Side-chain changes in a minibinder against a DUF2190 family protein

The surface this binder covers is an exposed strand edge and the largely hydrophobic patch beside it, on a DUF2190 family protein from Alphaproteobacteria. The binder is a 67-residue miniprotein. All structures and binding effects here are predicted, and none is measured.

Target sequence, possibly one domain of the protein: MAATHFSGPVQAGTKKDADQTGAANIGSVLLTQTLTLTQNGTTAVTAAFVLPANSQIVGFNVDTVTAWNSGTSDTLTIGTAAAGSQYVGGVSVATAARAAISYTAAELLAMSNIGVNTTVDVTVTPVGTAATAGTTIVTIEYIQAAQ

Starting binder: SKLKHPIPKPNIPMPENPNIKMTVRFTMELEDGGIETADLELDPTLTYEEGQKEVDEFIEKLEKKYQ

Predicted starting complex, target first:
Amino acid sequence: MAATHFSGPVQAGTKKDADQTGAANIGSVLLTQTLTLTQNGTTAVTAAFVLPANSQIVGFNVDTVTAWNSGTSDTLTIGTAAAGSQYVGGVSVATAARAAISYTAAELLAMSNIGVNTTVDVTVTPVGTAATAGTTIVTIEYIQAAQ
Amino acid sequence: SKLKHPIPKPNIPMPENPNIKMTVRFTMELEDGGIETADLELDPTLTYEEGQKEVDEFIEKLEKKYQ
């Protein structure tokens, strides 16, 4: 998605080249942040990315390295607060794999314009017995609009 | 080949959180139409000012590489 989606310039950064038309000569910077979430028994685990105002979220990767083993479920959401789901509405981390993510129209709209400085909260909610294993790596890819 | 445009200088808030790994990818168009990328891994514990210094130094190195 991210690198191959951006063949050619998109707007980013704080600088504009006066010798060219605006959108065409403003380069782009793709930013990523990566978090690792590790099981904490029966306790939900939350960690947060920090995004500046005027960001557009390109997407998320959710890569479970060690399957979470709570038994009934181990569900990851991504939203605007702990346990929120405004960006990703529940994917399983009970299998060591890259999660398949399909965004709803509402989620895509929320990702398209981060109007204020915000946190992007990733939460794994275990259900069942105390997990003794579980490690998931989450990556956010985003761009910043020129100011 | 030379860069077609100056490298944009982003304003990057820093998480100041050792549990976040942070990468900045610059996509650059060359005068011959080629596309180059370069990745900077930022220490996530840096302050905003320290992070911007590392970005500025990296951009300077990239601009020298393609001059």
């Amino acid at each position: 998605m991210a690198a191959t989606h951006f063949s050619g310039p998109v707007q980013a950064g704080t600088k504009k080249d006066a010798d060219q038309t605006g959108a065409a000569n403003i380069g782009s910077v793709l930013l990523t942040q990566t978090l690792t979430l590790t099981q904490n028994g029966t306790t939900a685990v939350t960690a947060a990315f920090v995004l500046p105002a005027n960001s557009q979220i390109v997407g998320f990767n959710v890569d479970t390295v060690t399957a979470w083993n709570s038994g009934t479920s181990d569900t990851l959401t991504i939203g605007t607060a702990a346990a929120g789901s405004q960006y990703v509405g529940g994917v399983s981390v009970a299998t060591a794999a890259r999660a398949a993510i399909s965004y709803t129209a509402a989620e895509l709209l929320a990702m398209s314009n981060i109007g204020v400085n915000t946190t992007v909260d990733v939460t794994v909610t275990p259900v069942g017995t105390a997990a003794t294993a579980g490690t998931t790596i989450v990556t956010i890819e985003y761009i910043q609009a020129a100011q | 080949s030379k860069l077609k445009h100056p490298i944009p200088k982003p304003n990057i808030p820093m998480p100041e959180n050792p549990n976040i790994k942070m990468t900045v990818r610059f996509t650059m168009e060359l005068e011959d139409g080629g596309i180059e990328t370069a990745d900077l891994e930022l220490d996530p514990t840096l302050t905003y000012e320290e992070g911007q210094k590392e970005v500025d130094e990296f951009i300077e190195k990239l601009e020298k590489k393609y001059q």

At the start, binder K21, T23 and R25 in the first strand pair backbone to backbone with target T34, T32 and L30, while binder V24 and F26 rest on target L31 and V29. The loop before that strand adds contacts through P8 to P13 and through I20. Each step changes the parent, meaning the best design so far.

The first step, I20T + E29R, is predicted to bind worse. In the parent, binder I20 lies against target Q33 and L35, and binder E29, in the first strand, has no stable contact. The variant cannot be placed reliably on the target. Shrinking a hydrophobic side chain to threonine may be the cost, but the two changes are not separated.

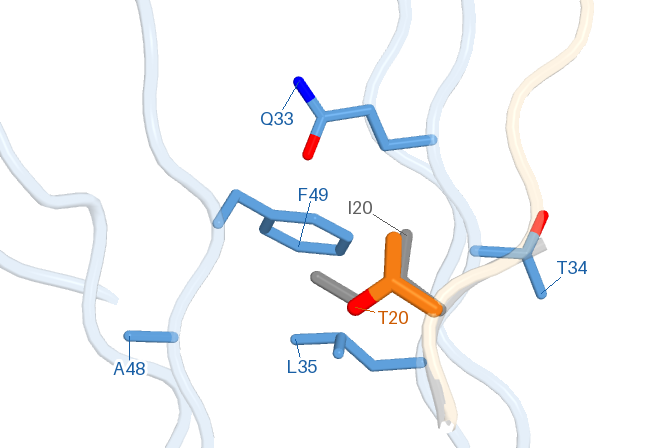
I20T beside target Q33, T34 and L35, with the old side chain gray, the new one orange and target residues blue. Dashes in these pictures mark polar contacts in a single prediction; the text goes by what most predictions agree on, which may be fewer bonds.

N11P leaves predicted binding about unchanged, and the parent stays. Binder N11 makes a backbone hydrogen bond with target Q144, whereas proline only grazes that residue. This suggests that the bond contributes little, or that a stiffer loop makes up for it.

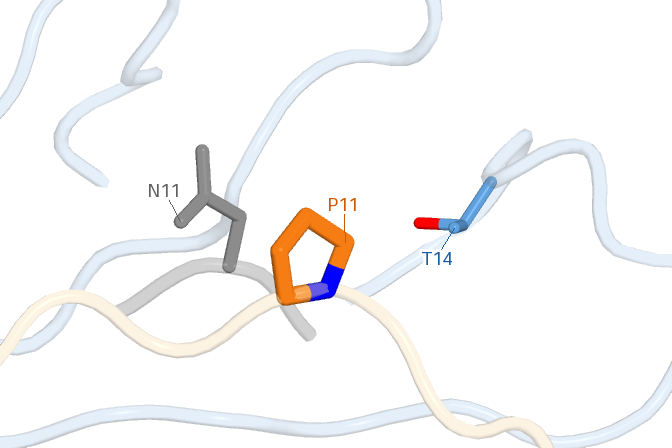
N11P with target T14.

H5Y + I35Q is predicted to be neutral and is not kept. Binder H5, in the loop, brushes target Q20, and tyrosine finds no lasting partner. Binder position 35, in the second strand, stays off the target with either residue, although the binder shifts.

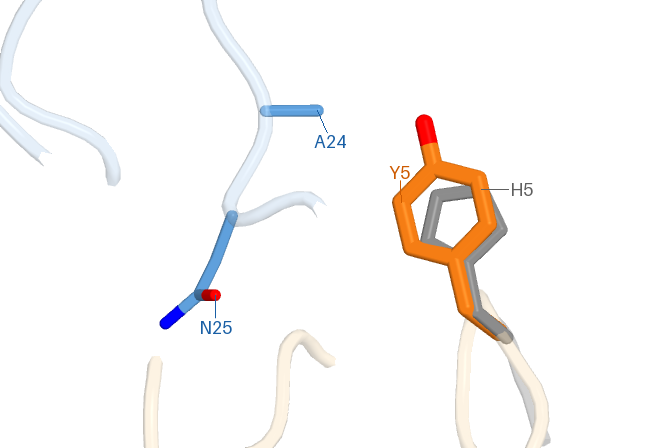
H5Y near target A24 and N25, with the old binder overlaid on the new pose.

With I12Q, the modelled interface deteriorates. Binder I12 reaches from the loop to target L31, and the variant has no trustworthy docked position. A polar amide is plausibly a poorer neighbour for leucine than isoleucine is.

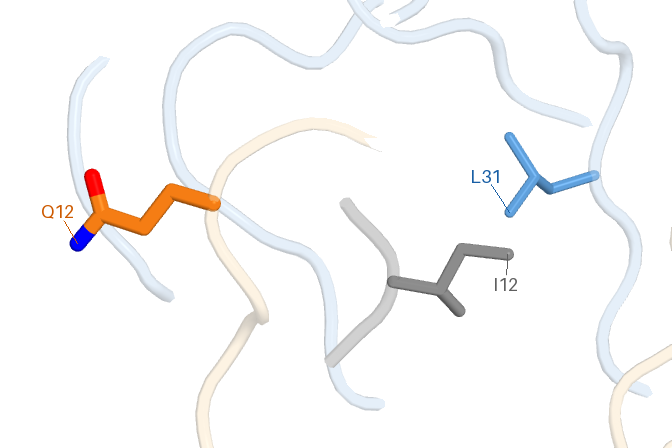
I12Q near target L31, with the variant overlaid on the earlier pose.

P13F is predicted to bind far better and becomes the parent. Proline at this loop position meets only target P52, but phenylalanine spreads across V50, L51, P52 and N117. The large ring probably buries nonpolar surface that proline cannot reach. The binder also resettles, and its T27 gains a backbone hydrogen bond with target S28, extending the strand pairing. Binder I12 and R25 give up their packing against target L31 and L30, apparently an affordable loss.

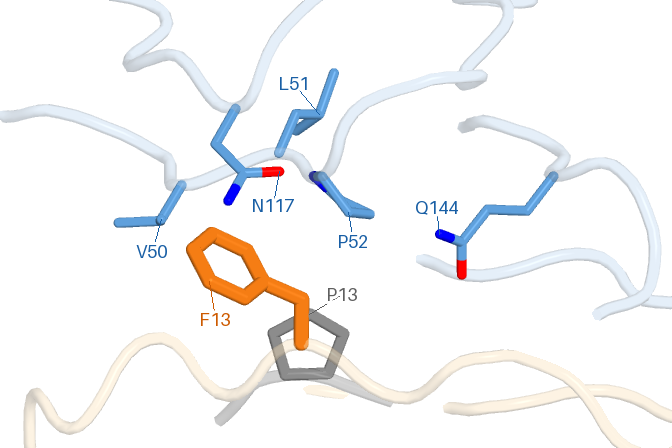
P13F among target V50, L51, P52 and N117.

I20Y underperforms the new parent in silico by a wide margin. Tyrosine keeps the contact with target L35 but loses Q33, which binder M22 picks up as the pose moves. The ring may be too bulky for this spot just ahead of the paired strand.

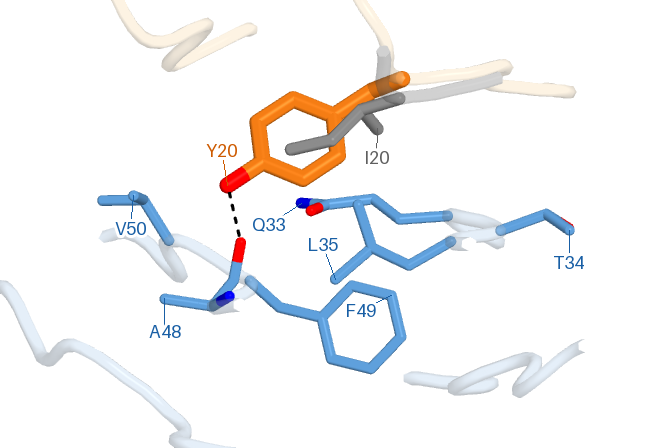
I20Y with target Q33, T34, L35 and A48 to V50.

Predicted binding is also sharply reduced by I20A. Alanine only skims target T34 and L35, and in the shifted complex binder P15 loses its contact with target V50, though binder R25 regains L30. Taken with tyrosine, this suggests that position 20 needs a hydrophobic group of about isoleucine's size and shape.

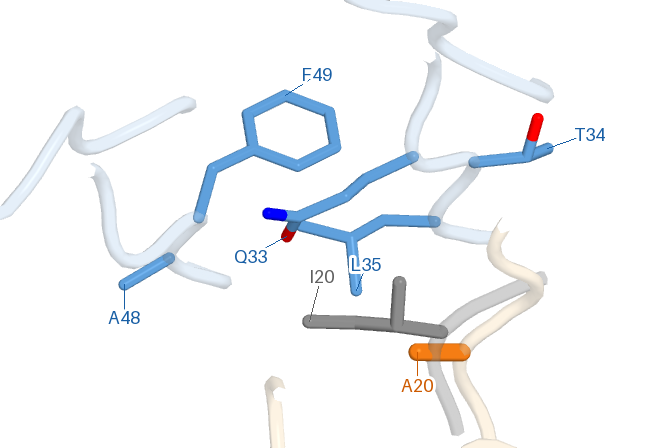
I20A with target Q33, T34, L35, A48 and F49.

H5N + Y48D greatly improves the modelled interface, and both changes are carried forward. Binder position 5 has no persistent target contact before or after. Binder Y48, in the first helix, lightly touches target Q147, and aspartate gives up even that. The pose shifts, but the contacts do not explain the gain, and neither change can be credited alone.

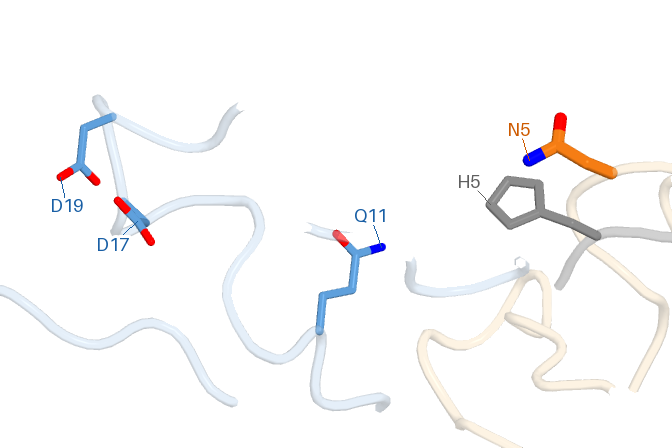
H5N with target Q11, D17 and D19.

I12D is predicted to be strongly deleterious. In this parent binder I12 makes only glancing contact with target L31. Aspartate makes none that lasts, while binder P8 moves onto target G27 and S28. So small a lost contact hardly accounts for the result; a charge here may disturb the loop next to binder F13.

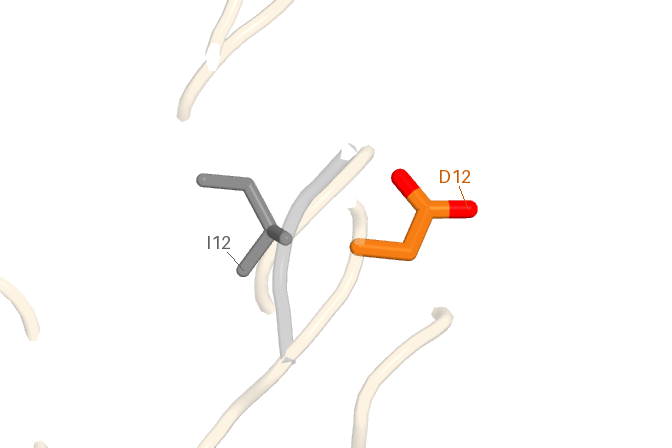
I12D, with the old binder overlaid on the new pose and no target residue near enough to draw.

The pair I20Q + K21L is predicted to bind worse. Binder Q20 lies against target T34 and L35 instead of Q33 and L35. Leucine at binder position 21 preserves the backbone pairing with target T34 and adds a further hydrogen bond there, and binder E16 and M22 gain contacts with target V50 and Q33. Added contacts evidently need not mean a better design. Losing isoleucine is the likelier cause, given the other changes at position 20, but K21L is not tested alone.

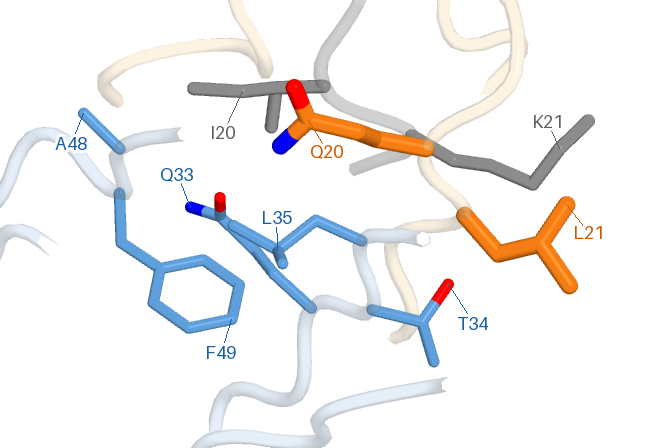
I20Q + K21L beside target Q33, T34 and L35.

For F13Y, predicted binding is essentially unchanged, so phenylalanine stays. Tyrosine covers the same target residues, V50, L51, P52 and N117. The aromatic ring seems to be what matters, with the hydroxyl tolerated.

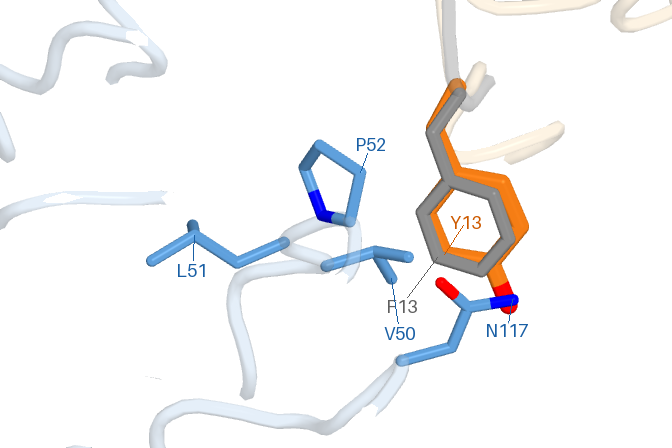
F13Y against target V50, L51, P52 and N117.

I12V + G34M underperforms in silico. Valine loses the faint contact with target L31, binder position 34 in the second strand stays out of the interface, and binder P8 gains target G27. Either the shorter side chain or the loss of a flexible glycine could alter the binder's shape; the contacts do not settle it.

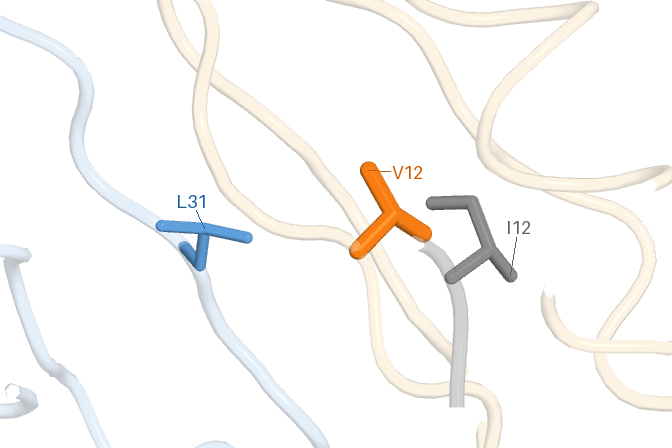
I12V near target L31.

T47S is predicted to be neutral and is not adopted. Neither side chain at this binder loop position engages the target, which fits a conservative swap having little effect.

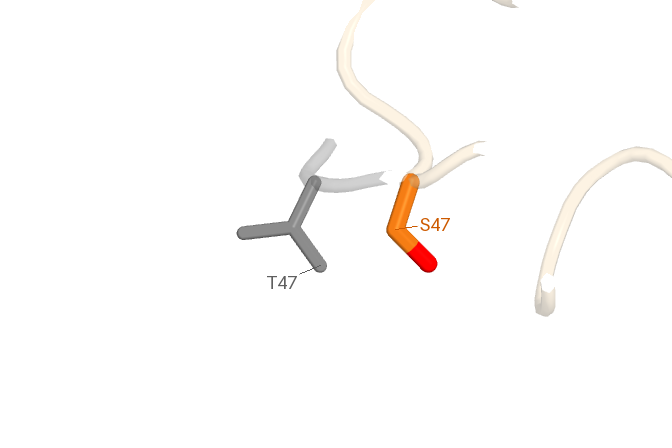
T47S, with no target residue close enough to show.

With F13P + T27I, the modelled interface deteriorates severely. Binder position 13 falls back to touching only target P52, and binder R25 returns to L30. Binder I27 retains the bond to target S28, which uses only backbone atoms. Since this reverses the earlier single change P13F, the missing ring is probably the main cause.

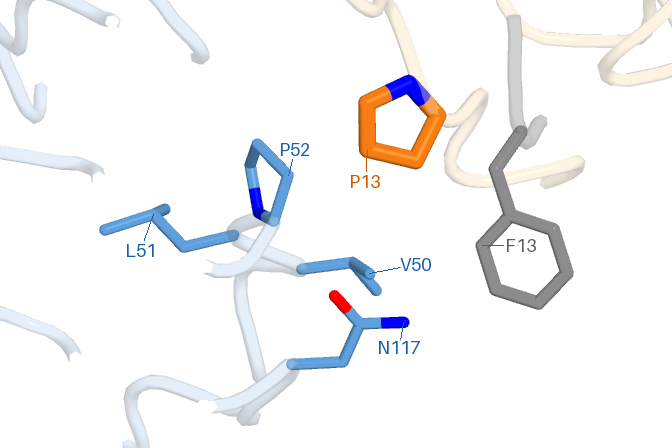
F13P with target V50, L51, P52 and N117.

P15V + F26D is predicted to bind far worse. Binder V15 in the loop still meets target V50, and binder D26 in the strand still meets target V29, but binder F13 loses target L51 and N117. A carboxylate is a poor match for valine, and removing proline may loosen the loop that presents F13. Either or both could be responsible.

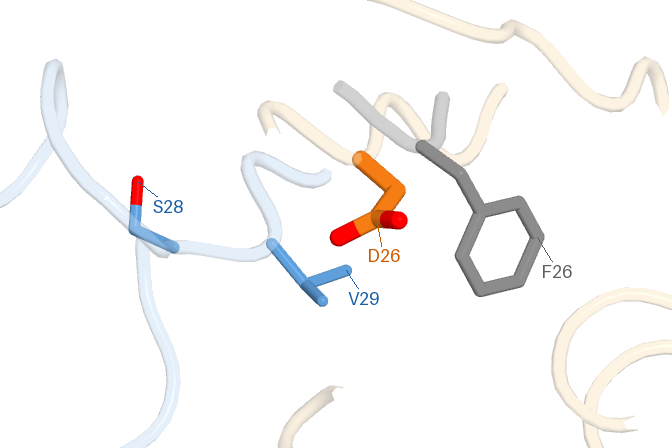
F26D beside target S28 and V29.

K21R makes no appreciable difference to predicted binding, and the parent is retained. Arginine keeps both the positive charge and the backbone hydrogen bond with target T34, so the strand pairing appears undisturbed.

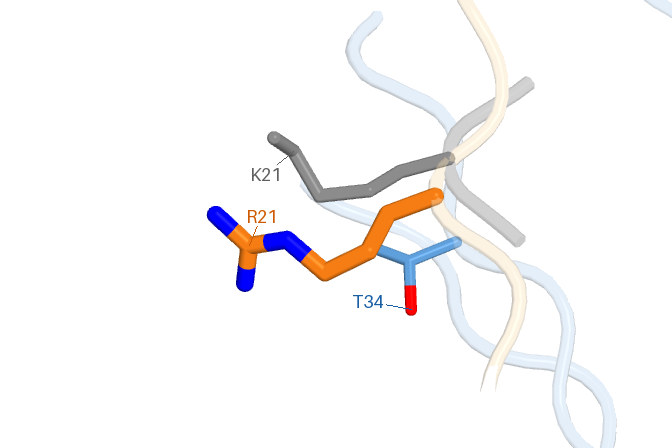
K21R next to target T34.

The best design overall carries H5N + P13F + Y48D. It is predicted to bind far better than the starting binder, and its interface is modelled with confidence.

Final binder: SKLKNPIPKPNIFMPENPNIKMTVRFTMELEDGGIETADLELDPTLTDEEGQKEVDEFIEKLEKKYQ

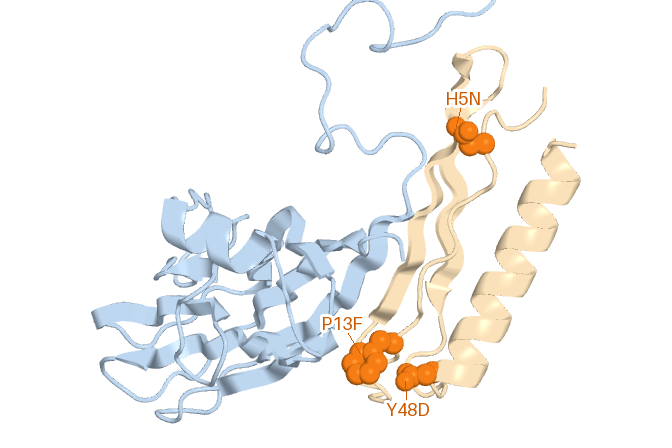
The final complex, with the target pale blue, the binder pale orange and the side chains changed by H5N + P13F + Y48D as orange spheres.

For this target, the predictions favor a binder strand whose backbone at positions 21, 23, 25 and 27 pairs with target T34, T32, L30 and S28, flanked by hydrophobic side chains. The clearest preferences are an aromatic ring, phenylalanine or tyrosine, at binder position 13 over target V50, L51, P52 and N117, and isoleucine at position 20 against target Q33 and L35. Binder P8, P10 and F26 cover target V29, V24 covers target L31, and P15 covers target V50, though none of these is tested singly. Binder I12 is worth keeping despite its light contact, as is the pair N5 and D48, whose predicted benefit is unexplained.

The predictions argue against proline at binder position 13, small, polar or aromatic replacements at 20, polar or charged residues at 12, and the combination P15V + F26D.